# Minibinder design against a DUF385 domain-containing protein

The target was a DUF385 domain-containing protein from a Nitrososphaerota archaeon, and the sequence used may represent a single domain of it.

Target sequence: MINPFQFLHINSTGWKSGKQHQIEIWFVQSNERYYIMSELRKQAHWVQNIIHNPRVSFTVNHTTFTGTARIIDQDKEPEVTAGISKLMSTKYGWNEGLIVELKSY

The site combined a strand running from the target's His21 to Ile25, a helix carrying His45 and Trp46, and loops bearing Pro4, Phe5, Phe7, Trp26, Glu39, Leu40 and Trp94. The binder was a helical miniprotein of 91 residues that met this surface mainly through its third helix.

Starting binder sequence: QLSPRLQAKKDEIAERLLDYLEERGIEVGALPKDDEARKAEYDAIFEEFRKEVEEEIEKLSEDEQDNLRQQLPMLKFQKPVLYAEKKAAAQ

Predicted complex (target, then binder):
């Protein structure tokens, strides 16, 4: 069993450049989906990229998925928001930011 | 993974944070879990560090800026402990 380091790598398409943009980021898993958080919320360039083009690829535990990234609206989905925030806090001691859901095709 | 250049910059910033905290009397390897005054002190010192590092980040490429800014909260809450443990093990 490979020791699970806690990083997810997500590739988004730069909305101005069109180039692939990869970041390394903490994540949690729930209901066969992956969740990441942006402390800078929509000011983060990777968040702006997924708003413009939600098609992404992401790598977790040496497996690469293709799928979609969706910004979670905490007012419309408060239960998901609370659940993911608790998972982030439990795993990393941090849960401040905009939640982004990654769902593989 | 990330480019060697970007990874080296992330490691440099992490080591600078450890030195920055040590110079100011913060013991990152044993951060108190329920000490609000200590946490507030740490948060204030980290924000001073963030401001200094941000000036350097602004000079990098857009991709590098985005990655490093995403890494700062990770560095604040987990990576200083990991780097401190690694440094101690190397001695």

Nothing was measured in the laboratory; all structures and binding effects described here were computational predictions. Each mutant was built on the best design so far and compared with it. Edited positions always belong to the binder.

## Helix 3 and its neighbors

In the presence of Gln70→Phe and Phe77→Met, predicted binding to the target was enhanced. Gln70 had rested on the target's Ile25 and hydrogen-bonded to its Trp46 and the backbone of its Met37. Phenylalanine gave up those bonds and lay against both Ile25 and Trp26. Further along helix 3, Met77 kept the old ring's contact with the target's Trp94 but left Trp26. Nearby, the binder's Gln65 gained a hydrogen bond to the target's His45, while its Gln71 lost one to the backbone of the target's Glu24. The pair may have fitted this largely nonpolar surface better, though neither edit could be credited alone. Both were carried forward.

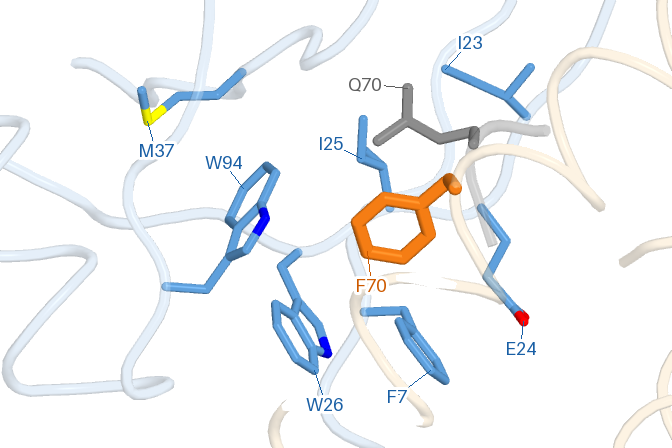
Gln70→Phe among the target's Phe7, Ile25, Trp26 and Met37, with the old side chain in gray, the new one in orange and target residues in blue. Only one of the repeated predictions is pictured each time, with dashes for its possible hydrogen bonds; the text counts only contacts that most of the models share.

Relative to the best design so far, Asp63→Glu with Asp66→Glu made the predicted interaction much weaker. In helix 3, Asp63 had leaned on the target's His21. Asp66 had hydrogen-bonded to that histidine and to the backbone of the target's His45 and Trp46, while nestling against its Ile23. The mutant could not be placed on the target with confidence, so its contacts were unknown. Glutamate keeps the charge but is one methylene longer, which may have pushed the carboxylate out of a closely spaced set of hydrogen bonds. Both aspartates were retained.

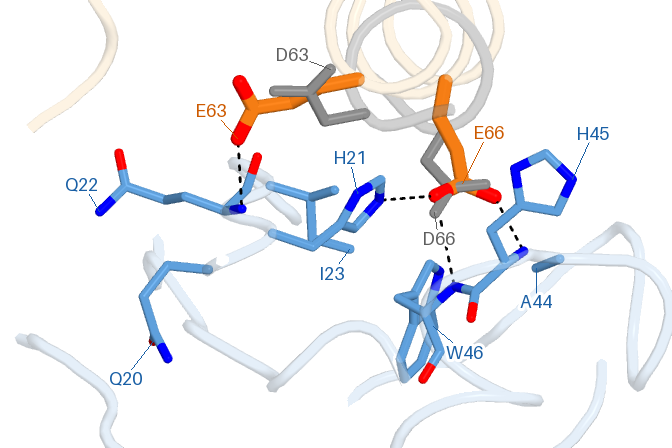
Asp63→Glu and Asp66→Glu near the target's His21, Ile23, His45 and Trp46.

Glu85→Ala was predicted to be unfavorable for binding. This helix 4 position had no lasting contact with the target as either residue, and the only difference noted was a new contact between the binder's Phe70 and the target's Trp94. The contacts did not explain the decline, and the edit was set aside.

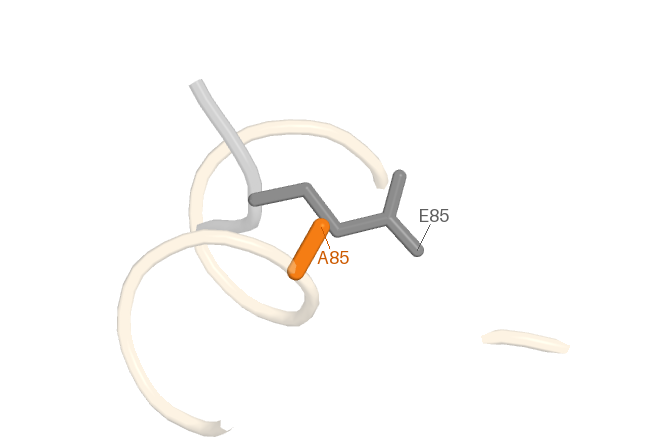
Glu85→Ala, with no target residue near enough to be drawn.

In the mutant carrying Asp66→Tyr and Arg69→Met, the binder's modelled hold on the target was far weaker. Arg69, a turn beyond Asp66 in helix 3, had lain against the target's Leu40, and no reliable binding arrangement emerged after the edits. Methionine would ordinarily suit a leucine neighbor, so the likelier cause was the tyrosine, whose bulky, uncharged ring could hardly reproduce the aspartate's bonds to the target's backbone. Neither edit was kept.

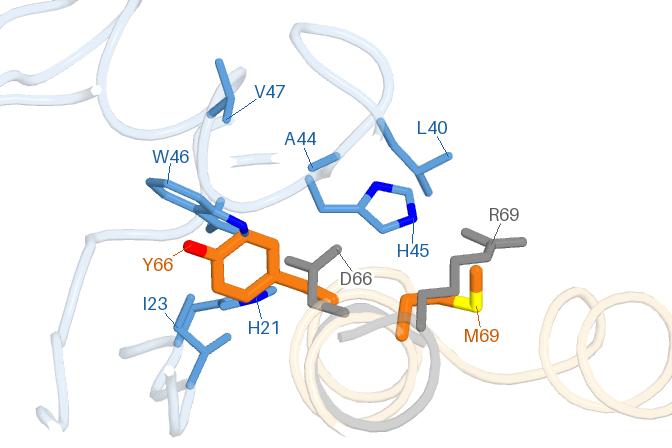
Asp66→Tyr and Arg69→Met, with the mutant laid onto the earlier design's pose beside the target's His21, Leu40, His45 and Trp46.

Asp66→Tyr with Gln78→Phe, both within the binding region, strongly disfavored predicted binding. Gln78, in the loop after helix 3, had touched the target's Pro4 and Trp26 and hydrogen-bonded to the backbone of its Tyr92, a bond that a phenylalanine side chain cannot make. Again the complex could not be modelled with confidence, and the edits were dropped. Every mutant with this result had lost Asp66, which pointed to that residue as an anchor, although it was never changed alone.

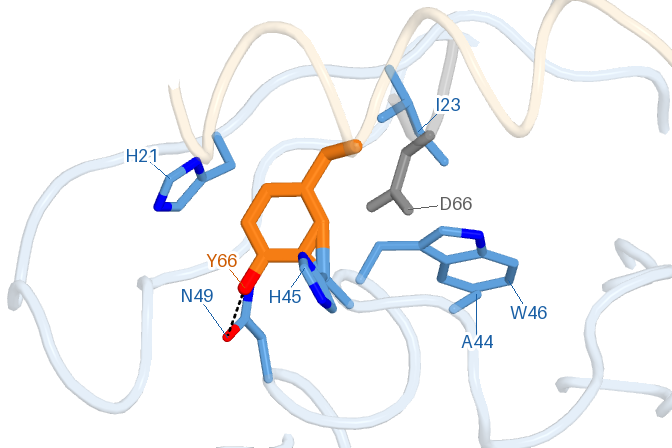
Asp66→Tyr beside the target's His21, Ile23, His45 and Trp46.

When the binder underwent Pro73→Leu, its complex with the target was predicted to form much more readily. Proline at this helix 3 position had reached only the target's Trp94, whereas leucine also lay against its Trp26 and Glu39. The binder's Phe70 gained contact with the target's Phe7, and its Leu2 with the target's His9 and Gln22, although its Arg69 slipped away from Leu40. The larger nonpolar side chain probably filled the space by the tryptophans more fully. Replacing proline also restores a backbone NH, which may have steadied the helix. The edit was carried forward.

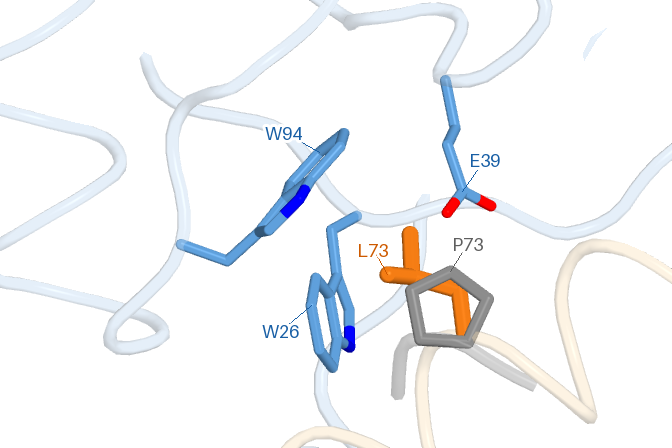
Pro73→Leu with the target's Trp26, Glu39 and Trp94.

## Helix 4 and the end of helix 3

With Leu82→Glu and Lys86→Glu present, predicted binding appeared essentially unaffected. In helix 4, position 82 only grazed the target's Phe5 and position 86 rested on it, both before and after the edits. Lysine and glutamate each have a hydrocarbon stem that can lie on a ring while the charged tip stays in water, which may explain why reversing the charge mattered so little. The edits were not adopted.

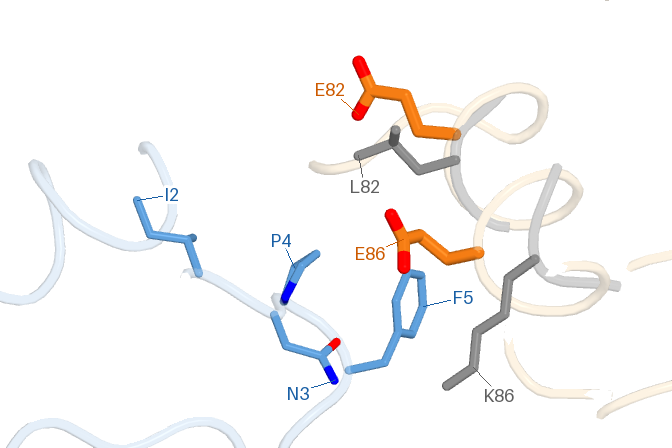
Leu82→Glu and Lys86→Glu near the target's Ile2, Pro4 and Phe5.

Compared with the best design so far, Met77→Ile with Lys79→Tyr made the modelled interaction neither stronger nor weaker. By this stage Met77 touched both Trp26 and Trp94 of the target, and isoleucine did the same, suggesting that either nonpolar side chain could serve. Position 79, in helix 4, had no steady partner as lysine or tyrosine. The binder's Gln78 picked up the target's Phe5, while its Leu2 lost His9 and Gln22. Methionine and lysine stayed.

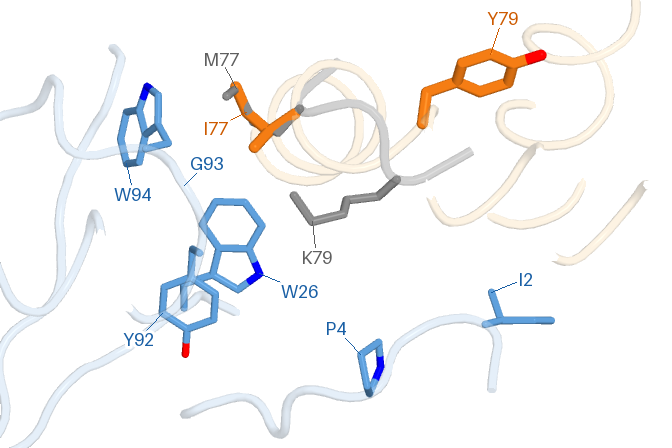
Met77→Ile and Lys79→Tyr near the target's Pro4, Trp26, Tyr92 and Trp94.

Lys76→Arg was predicted to be neutral for binding. The lysine, in helix 3, had made no persistent contact, and arginine formed a salt bridge with the target's Glu39. Ion pairs at a protein surface often do little more than repay the cost of displacing water, which could account for the lack of benefit. The edit was not kept.

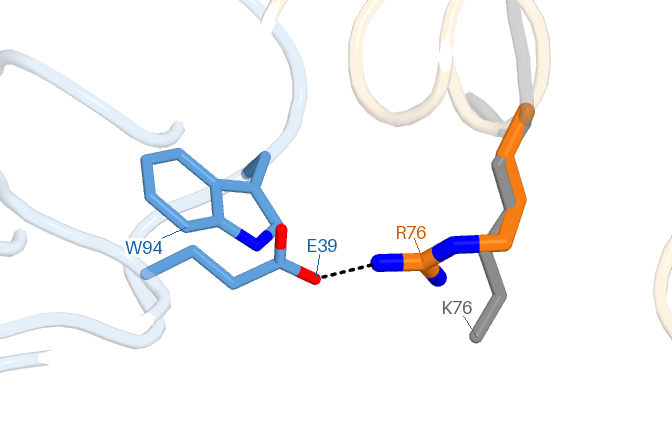
Lys76→Arg beside the target's Glu39 and Trp94.

## Helix 2, the central patch and the rim

In the Arg50→His and Phe70→Glu mutant, the binder's computed hold on the target was about the same. Histidine lost the salt bridge from helix 2 to the target's Glu39. Phe70 had spread across the target's Phe7, Glu24, Ile25 and Trp26, whereas glutamate touched only Ile25. The binder's Met74 moved onto Ile25 and its Leu2 onto the target's Ile23, perhaps compensating in part, but the contacts did not fully explain the tolerance. An aromatic ring at position 70 thus appeared dispensable in this background. With nothing gained, neither edit was adopted.

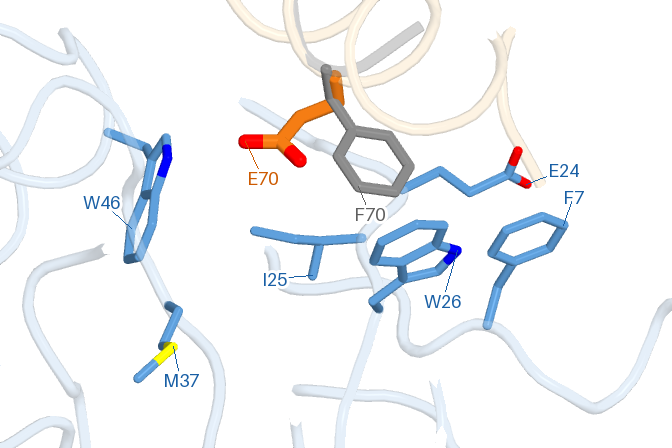
Phe70→Glu among the target's Phe7, Glu24, Ile25 and Trp26.

Ile57→Met had a neutral influence on predicted binding. This exchange of nonpolar residues in helix 2 made no steady contact with the target. The binder's Arg69 regained the target's Leu40, while its Gln65 and Asp66 eased away from the target's His45 and Ile23, respectively, with no net effect. Isoleucine was retained.

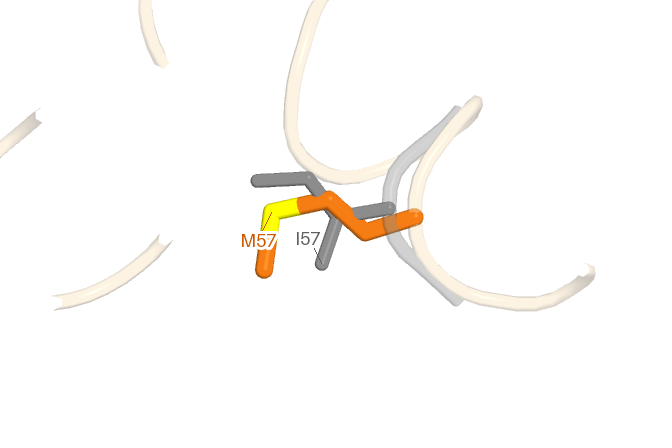
Ile57→Met, with no target residue within drawing range.

When the binder took on Leu73→Phe and Lys86→Leu, the complex was expected to form about as readily. Phenylalanine met the same target residues as leucine had, Trp26, Glu39 and Trp94, and Leu86 added the target's Pro4 to the existing contact with Phe5. The binder's Arg69 reached the target's Leu40, but its Phe70 lost Phe7 and Glu24, and its Gln65 drew back from His45. Leucine at position 73 seemed already large enough, and the pair was not taken further.

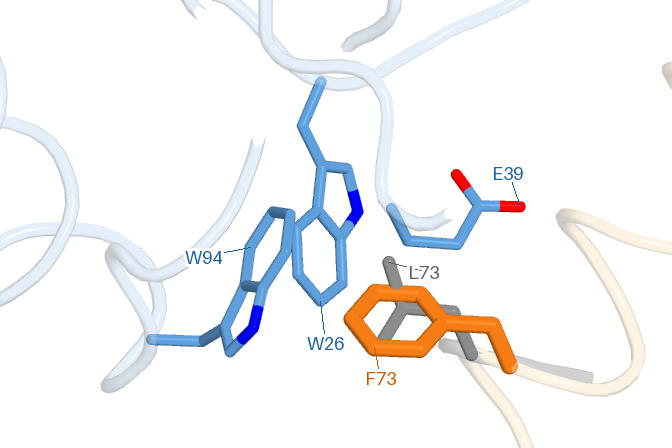
Leu73→Phe with the target's Trp26, Glu39 and Trp94.

In the presence of Arg50→Glu and Lys86→Arg, predicted binding appeared little changed. The salt bridge from position 50 to the target's Glu39 disappeared again, and Arg86 lay on the target's Phe5 as lysine had. Together with the histidine mutant, this suggested that the bridge contributed little. Neither edit was kept.

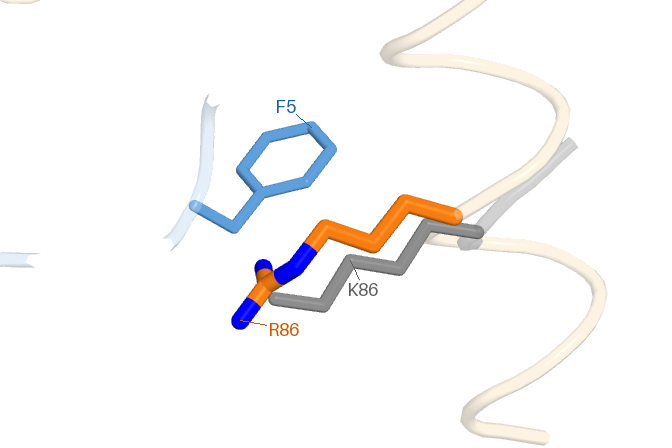
Lys86→Arg beside the target's Phe5.

Relative to the best design so far, Gln65→Asn with Leu82→Ile left the predicted interaction at about the same strength. The shorter amide in helix 3 still touched the target's His45 but no longer hydrogen-bonded to it. Ile82 settled on the target's Pro4, where leucine had only brushed Phe5. These small changes were either unimportant or offset each other, and both were left out.

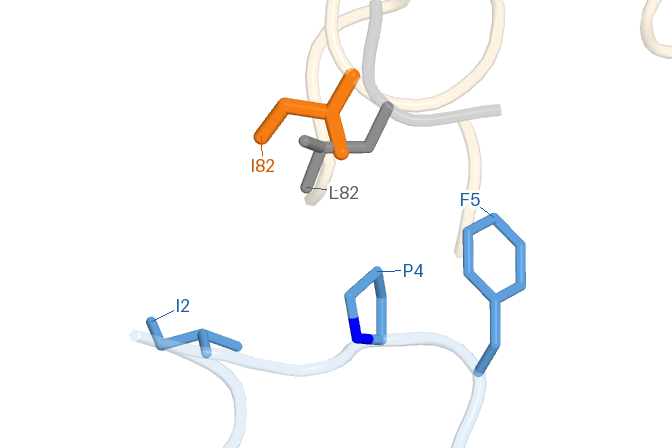
Leu82→Ile near the target's Ile2, Pro4 and Phe5.

Glu47→Ala was neutral for modelled binding. Neither side chain at this helix 2 position engaged the target consistently, so removing the charge presumably left the interface undisturbed. Glutamate stayed.

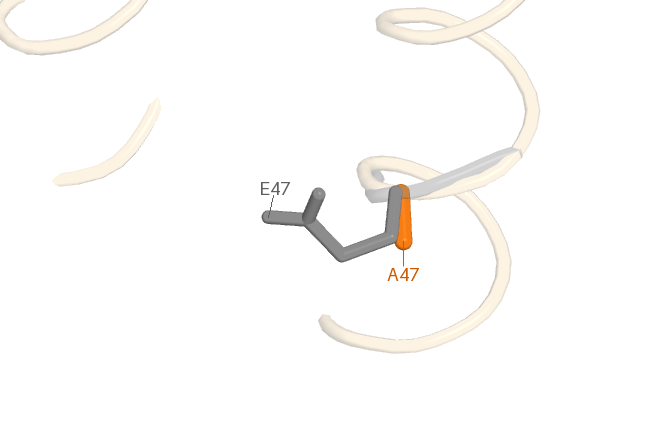
Glu47→Ala, with no target residue close enough to show.

In the mutant with Arg69→Tyr and Glu85→Ala, the binder's predicted hold on the target was stronger. Arg69 had only skimmed the target's Glu39, Leu40 and His45, whereas tyrosine settled against Leu40, a suitable nonpolar partner for its ring. Ala85 still made no steady contact, but in the same helix Pro80 met the target's Pro4, and Val81 met both Pro4 and Phe5. The binder's Leu2 lost the target's His9 and Gln22, and its Met77 lost Trp26. Since Glu85→Ala alone had been unfavorable in an earlier background, tyrosine was the more plausible source of the gain, though it was not tested separately. Both edits were carried forward.

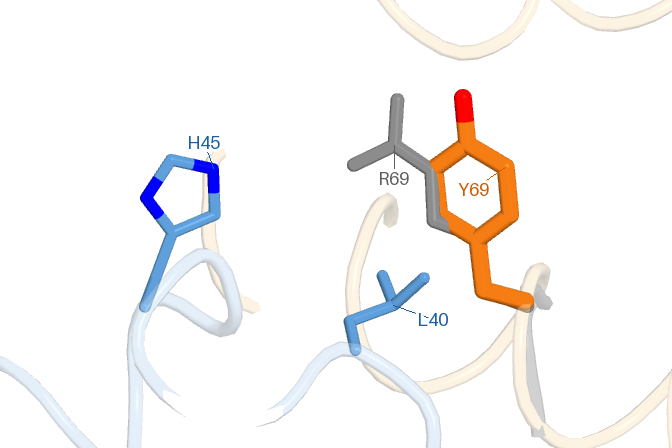
Arg69→Tyr beside the target's Leu40 and His45.

## The resulting interface

That mutant was the best design overall. It carried Arg69→Tyr, Gln70→Phe, Pro73→Leu, Phe77→Met and Glu85→Ala, had a confidently modelled interface, and was predicted to bind far better than the starting design.

Final binder sequence: QLSPRLQAKKDEIAERLLDYLEERGIEVGALPKDDEARKAEYDAIFEEFRKEVEEEIEKLSEDEQDNLYFQLLMLKMQKPVLYAAKKAAAQ

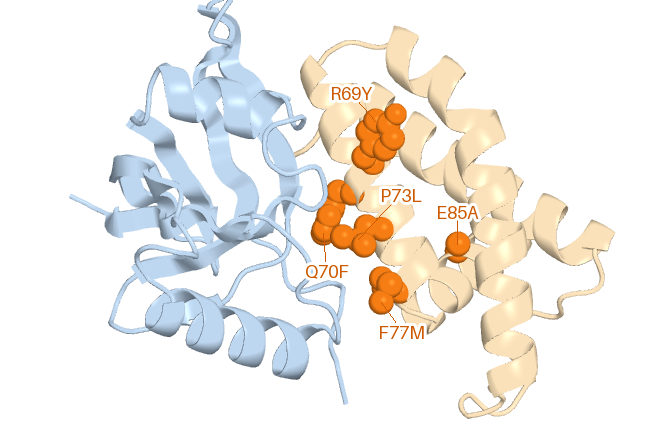
The whole final complex, with the target in pale blue, the binder in pale orange and the side chains that differ from the start as orange spheres.

## What the target wants from a binder

The predictions favored a helix with a polar anchor followed by a nonpolar face. The anchor was the binder's Asp66, whose short carboxylate bonded to the target's His21 and the backbone of its His45 and Trp46. Beside it, the binder's Asn67, which was never edited, bonded to the backbone of the target's Gln22 and Glu24.

On the nonpolar face, the clearest preference was for leucine over proline at position 73, against the target's Trp26 and Trp94, with phenylalanine apparently serving as well. Methionine or isoleucine suited position 77, and the unedited Met74 covered the target's Phe7 and Trp26. Tyrosine at 69, on the target's Leu40, and phenylalanine at 70, on its Ile25 and Trp26, each arrived in a favorable pair, although position 70 also tolerated glutamate.

The predictions argued mainly against lengthening or enlarging Asp66 and against proline at 73. Salt bridges to the target's Glu39 and substitutions at binder positions 82 and 86 offered little, and Glu85→Ala had no support as an edit on its own.